Client: A single cysteine, the only one in the chain, sits in a loop at the site I'm interested in. The target is a PRC-barrel domain-containing protein from an unclassified Methanosphaera, and the binder is a nanobody.

The target sequence is: MKTSKIIGKKVLDCEANEIGKVSDIDIDLKSNVINKVIINTGELSLRKVNYDVTPAMIAQVGDYILLKISNSELSSKKPDENPDVEIVDPSELEEKK

The starting nanobody is: QVQLQESGGGLVQPGGSLRLSCAASGFTFSEDPMVWVRQAPEKGLEWVSTIYWDPSYTYYKDSVKGRFTVSRDNAKNTLYLQMNSLKPEDAAQYYCATLKGTSPLPGGYRGQGTQVTVSS

Consultant: All the structures and outcomes here are computed predictions, so real binding may differ. Numbering runs sequentially along each chain and follows no antibody scheme.

At the start, the binder's CDR2 meets target C14, A59, Q60, L67 and K68, while CDR3 lies against target L12, A16, D63 and Y64. Binder P33 in CDR1 rests on target L66, and framework W47 on target E15. Each trial is compared with the baseline, the best design so far, and all substitutions are in the binder.

Client: Would the nanobody bind better or worse after E31D/W53T?

Consultant: Better, by prediction, and both substitutions enter the baseline. In CDR2, W53 leans on target Q60, and the smaller threonine keeps that contact while adding a hydrogen bond. Position 31 in CDR1 only grazes Q60 with either acid. A polar partner for the glutamine is a plausible reason, though the two changes aren't separated.

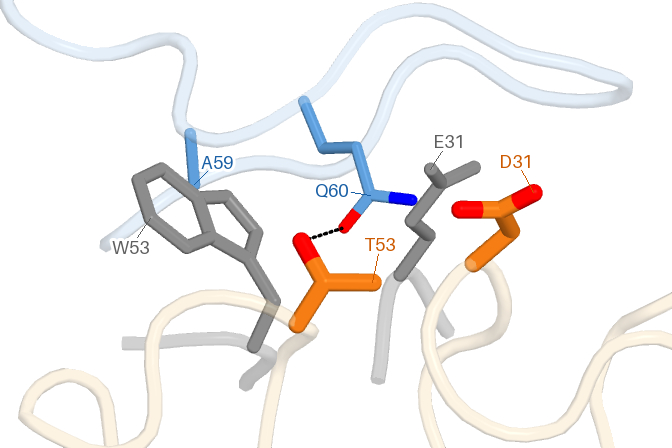
W53T and E31D near target A59 and Q60, with old side chains in gray, new ones in orange and target residues in blue. Throughout, dashed lines are the polar contacts of just the one model drawn; the text goes by what most predictions agree on, which may be fewer bonds.

Client: I'm tempted to drop Y52G/T53D/T102V from the panel. Would I miss a better binder?

Consultant: No, drop it; predicted binding falls sharply, with no reliable placement on the target. Glycine removes the CDR2 tyrosine that covers target A59 and L66 and hydrogen-bonds to the L67 backbone. Aspartate puts a charge where T53 bonds to target Q60, and valine replaces a CDR3 threonine whose backbone bonds to target Y64. I suspect the lost ring, but any of them could contribute.

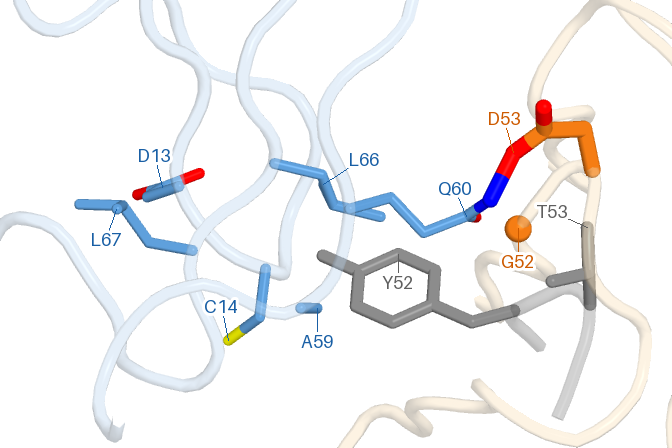
Y52G and T53D with target D13, C14, A59, Q60, L66 and L67.

Client: What happens to binding when the nanobody carries P33A/T50Q/K100R?

Consultant: It is expected to deteriorate. A33 has less contact with target L66 than proline does, and position 100 in CDR3 stays marginal. In CDR2, Q50 keeps threonine's hydrogen bond to the target C14 backbone, adds one to the A16 backbone and touches E15. However, binder T53 loses its bond to target Q60, so the longer glutamine may shift the loop.

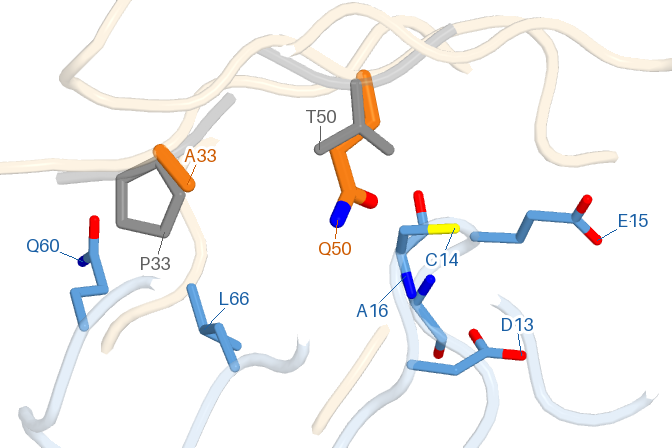
T50Q and P33A beside target D13 to A16, Q60 and L66.

Client: Would the T50V variant bind more weakly than the baseline, or more strongly?

Consultant: Much more weakly, according to the prediction, and no dependable complex emerges. Valine is nearly threonine's shape, with a methyl in place of the hydroxyl. Since this is the only substitution, it suggests that the hydroxyl's bond to the target C14 backbone is an important anchor.

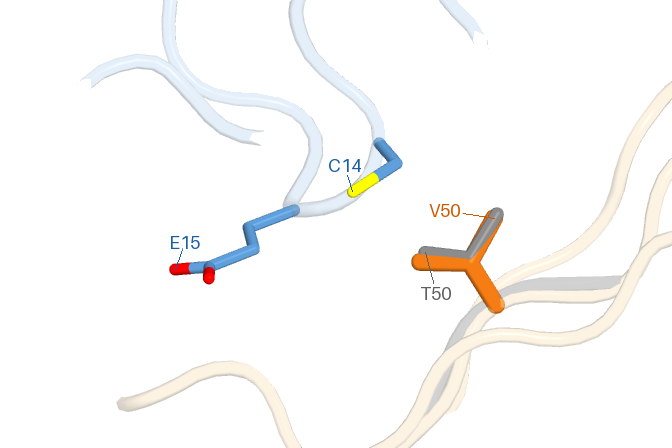
T50V near target C14 and E15, with the variant laid onto the earlier design's pose.

Client: Should I expect D32Y/Y57M/T102D to boost binding?

Consultant: Yes, a boost is predicted, and all three carry forward. In CDR2, the flexible M57 reaches target A59 as well as the K68 that tyrosine contacts. In CDR1, Y32 brushes target D63, where aspartate has no steady contact and might be repelled. D102 gives up a backbone bond to target Y64 and sits loosely by it and K10. No one substitution can take the credit.

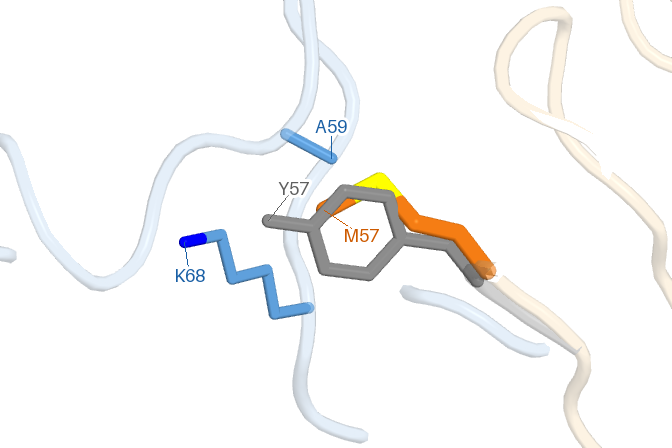
Y57M with target A59 and K68.

Client: Is the Y32F/T53N variant worth pursuing for binding?

Consultant: No, its computed binding is worse. F32 skims target D63 just as tyrosine does, and N53 keeps both hydrogen bonds to target Q60 while adding some packing. The contacts don't explain this decline.

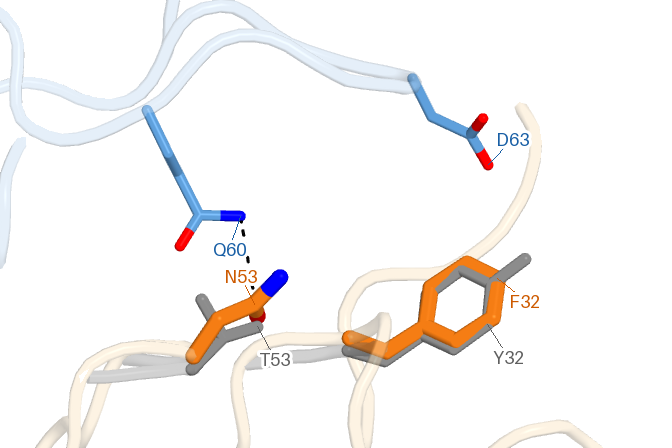
T53N and Y32F near target Q60 and D63.

Client: Would binding be better or worse after Y32R/V35L/P104I?

Consultant: Far worse, the prediction says. In CDR3, P104 nestles against target L12 and Y64, whereas isoleucine retains only Y64. R32 loses the light touch on target D63, and position 35 in CDR1 still hardly reaches target A16. Binder L99 and L105 also leave A16, and S103 loses its backbone bond to Y64. Proline's rigidity may hold the loop in shape, though the other changes could share the blame.

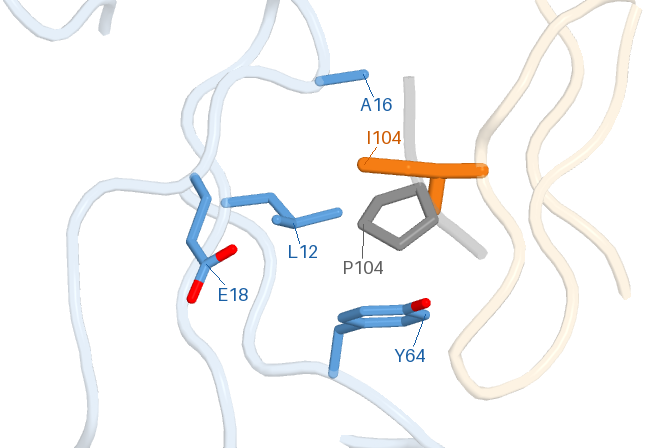
P104I among target L12, A16, E18 and Y64.

Client: If I drop M57Y/P106E from the panel, would I be missing a better binder?

Consultant: No, it is predicted to bind about the same, so the baseline stands. Y57 keeps target K68 but loses A59, while binder T53 gains packing on target Q60 and binder D102 a backbone bond to target Y64. Position 106 in CDR3 has no lasting contact either way. This hints that methionine isn't essential at 57.

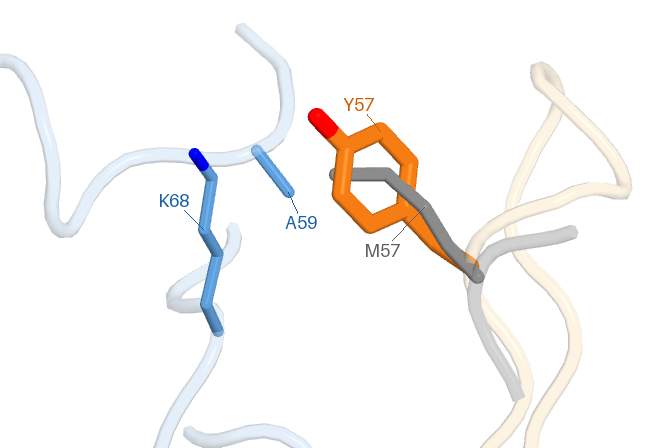
M57Y with target A59 and K68.

Client: What happens to binding with T53V/L99D/G101E?

Consultant: It is expected to deteriorate severely, and the binder's position becomes uncertain. Valine lacks the hydroxyl that T53 offers target Q60. In CDR3, aspartate replaces a leucine lying on the nonpolar target L12 and A16, and glutamate replaces a glycine whose backbone bonds to target D63 and Y64. Burying one acid and placing another beside D63 could both be costly.

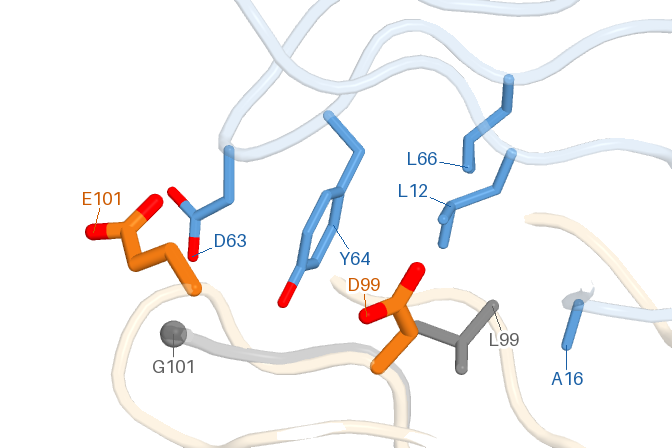
L99D and G101E near target L12, A16, D63, Y64 and L66, with the variant superimposed on the earlier design's pose.

Client: Would Y32R/Y59F/G101F bind more weakly or more strongly than the baseline?

Consultant: More weakly, as modelled. In CDR2, F59 preserves tyrosine's packing against target C14 and K68. F101 loses glycine's backbone bonds to target D63 and Y64, R32 has no stable partner, and binder L105 comes off target A16. The changes around CDR3 look the likelier cause, perhaps because a bulky residue can't approach as glycine does.

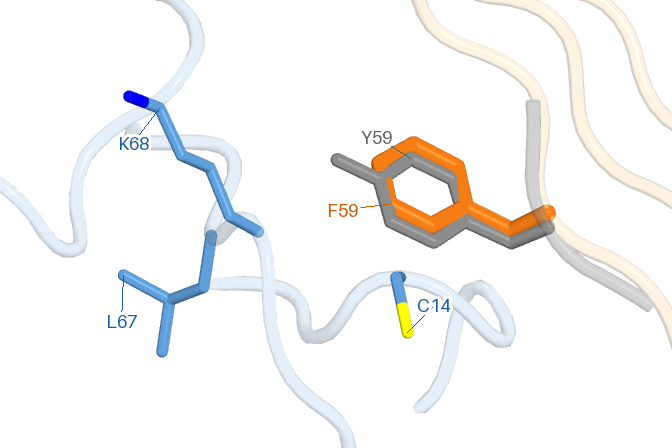
Y59F beside target C14, L67 and K68.

Client: Should I expect a boost from Y59E/D102I?

Consultant: No, expect a steep decline, with no trustworthy predicted pose. Glutamate might seem a match for target K68, but it removes the ring that lies against that lysine and C14. Isoleucine also takes away the acid near target K10. Either loss could matter.

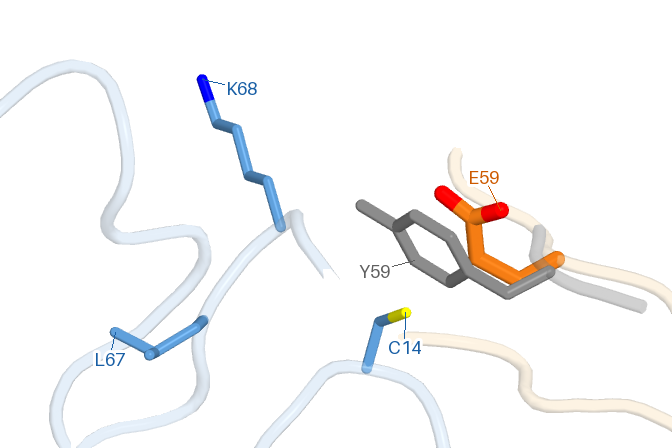
Y59E beside target C14, L67 and K68.

Client: Is V35F/G101Y worth pursuing?

Consultant: No, it is predicted to bind worse. F35 makes firmer contact with target A16 than valine does, but binder L99 loses its own hold there. Y101 makes no steady contact, forfeiting the backbone bonds to target D63 and Y64. That again suggests a ring fits poorly at 101, although F35 may also displace L99.

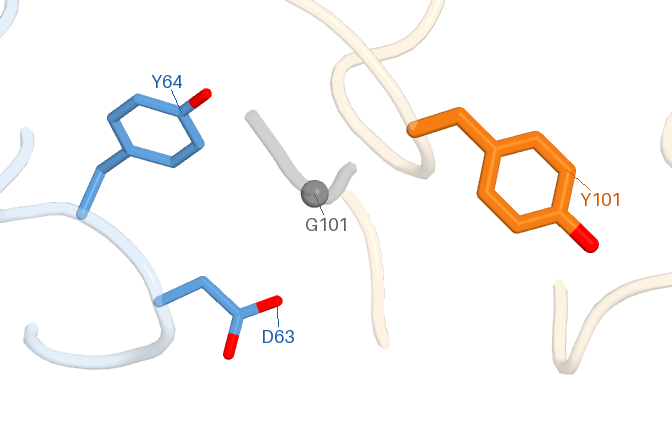
G101Y near target D63 and Y64.

Client: Would the nanobody bind better or worse after Y52F/G101K?

Consultant: Much worse, by prediction. F52 still covers target A59 and L66 but loses L67, having no hydroxyl to bond to its backbone. K101 lies against target D63 and keeps that backbone bond, yet both it and binder S103 lose their bonds to target Y64. Binder L105 also leaves target A16. New packing elsewhere, on target Q60 and L66, apparently can't make up for these losses.

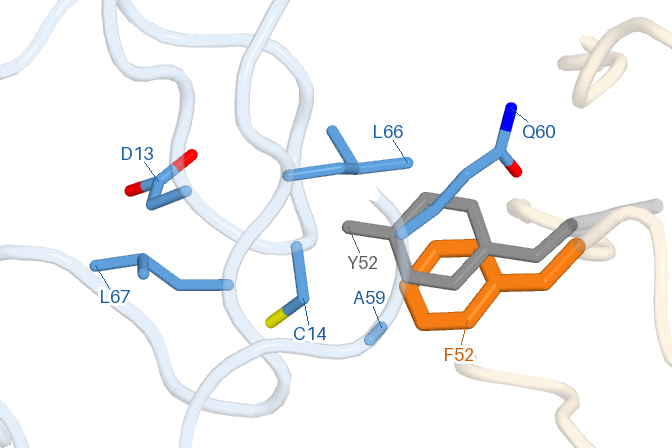
Y52F with target D13, C14, A59, Q60, L66 and L67.

Client: I'm tempted to drop P33A on its own. Would that mean missing a better binder?

Consultant: Yes, keep it; predicted binding improves, and it joins the baseline. Alanine only grazes target Q60 and L66, but binder L99 now settles on L66, and binder D102 forms a salt bridge with target K10. Binder L105 loses target A16. The smaller residue may let CDR3 seat differently. The decline with P33A/T50Q/K100R therefore probably comes from the other two substitutions, although that trial has a different baseline.

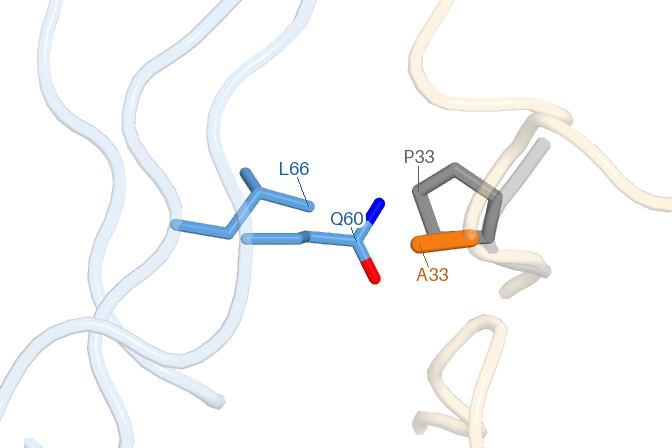
P33A near target Q60 and L66.

Client: What happens when the binder carries A33Y/T50N/M57Q?

Consultant: Modelled binding deteriorates greatly, leaving no convincing pose. Tyrosine may crowd the space by target Q60 and L66. Asparagine may not reproduce threonine's bond to the target C14 backbone, and glutamine is more polar than the methionine lying on target A59 and K68. Their effects can't be told apart.

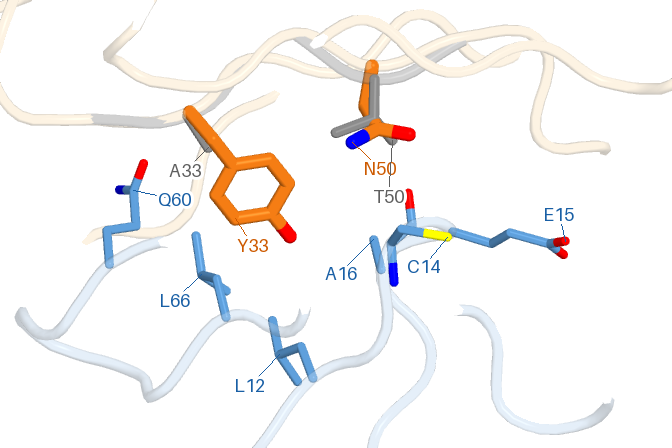
A33Y and T50N near target L12, C14, E15, A16, Q60 and L66, with the variant placed on the earlier design's pose.

Client: Would M57Y/D102H/P104N be weaker than the baseline, or stronger?

Consultant: Far weaker, the prediction suggests. H102 trades the salt bridge and other contacts with target K10 for a backbone bond to target Y64. N104 keeps none of proline's packing on target K10, L12, E18 and Y64, and binder G101 loses its bond to target D63. Y57 hydrogen-bonds to target K68 and appears tolerated in M57Y/P106E, which points toward the CDR3 pair.

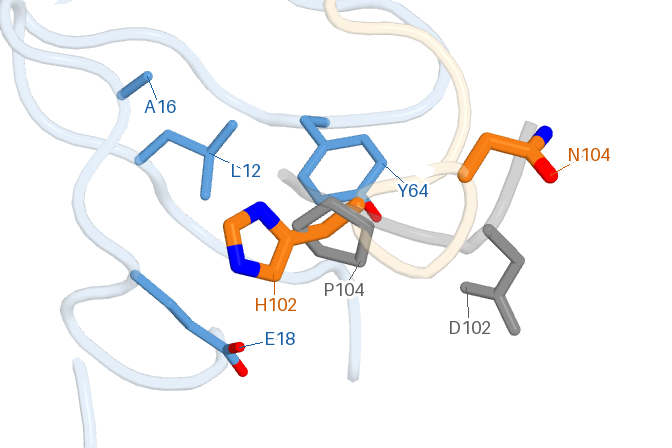
D102H and P104N near target L12, A16, E18 and Y64, with the old binder laid onto the new pose.

Client: Should I expect Y32A to boost binding?

Consultant: No, a decline is predicted. Y32 only brushes target Q60 and D63, yet with alanine those touches vanish, binder L99 leaves target Y64, and binder D102 loses its salt bridge to target K10. The tyrosine may support CDR3 indirectly. Variants carrying phenylalanine or arginine here also fare worse, though those include other substitutions.

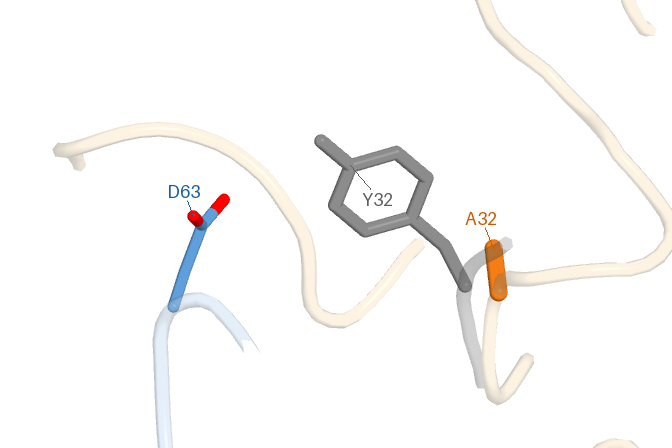
Y32A near target D63.

Client: Is the K100R/P104S variant worth pursuing for binding?

Consultant: No, it is expected to bind worse. R100 gains a backbone bond to target Y64, which lysine scarcely touches, but S104 loses all of proline's packing. Hydrogen bonds from binder Y59, G101 and D102 to target K68, Y64 and K10, respectively, also disappear. Losing the proline is the likelier cause, though no trial changes it alone.

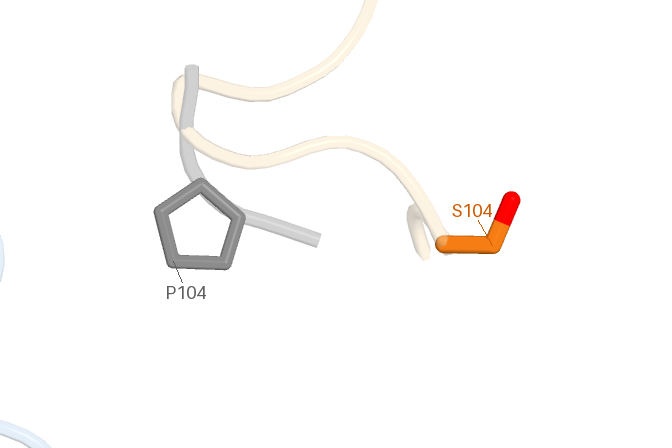
P104S with the old binder laid onto the new pose and no target residue close enough to be drawn.

Client: Which design comes out best overall?

Consultant: The one carrying E31D/D32Y/P33A/W53T/Y57M/T102D. It is predicted to bind far better than the start, with a confidently modelled interface.

Its sequence is: QVQLQESGGGLVQPGGSLRLSCAASGFTFSDYAMVWVRQAPEKGLEWVSTIYTDPSMTYYKDSVKGRFTVSRDNAKNTLYLQMNSLKPEDAAQYYCATLKGDSPLPGGYRGQGTQVTVSS

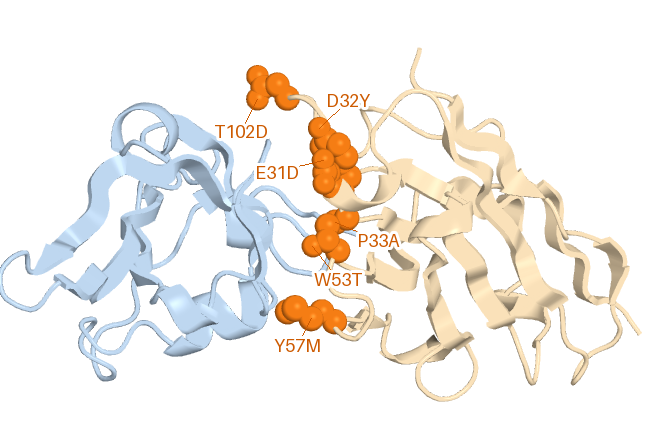
The whole final complex, with the target in pale blue, the binder in pale orange and side chains that differ from the start as orange spheres.

Client: So what does this target want from a binder?

Consultant: In CDR2, the predictions favor well-placed hydroxyls: T50 for the target C14 backbone, Y52 for the target L67 backbone and T53 for target Q60. They favor aromatic packing too, with binder Y52 over target A59 and L66, and binder Y59 against target C14 and K68. Position 57 seems to accept methionine or tyrosine. Framework W47 contacts target E15 but is never varied.

In CDR3, they favor a hydrophobic L99 on target L12, A16, Y64 and L66, and a glycine at 101 whose backbone reaches target D63 and Y64. An acid at 102 pairs with target K10, the S103 backbone bonds to target Y64, and a proline at 104 fits among target K10, L12, E18 and Y64. In CDR1, tyrosine at 32 and a small alanine at 33 appear to support that arrangement.

The predictions argue most directly against valine at 50 and alanine at 32, since those substitutions stand alone. Combined trials also caution against removing the hydroxyl at 52, placing acids at 59 or 99, enlarging 101 or replacing P104.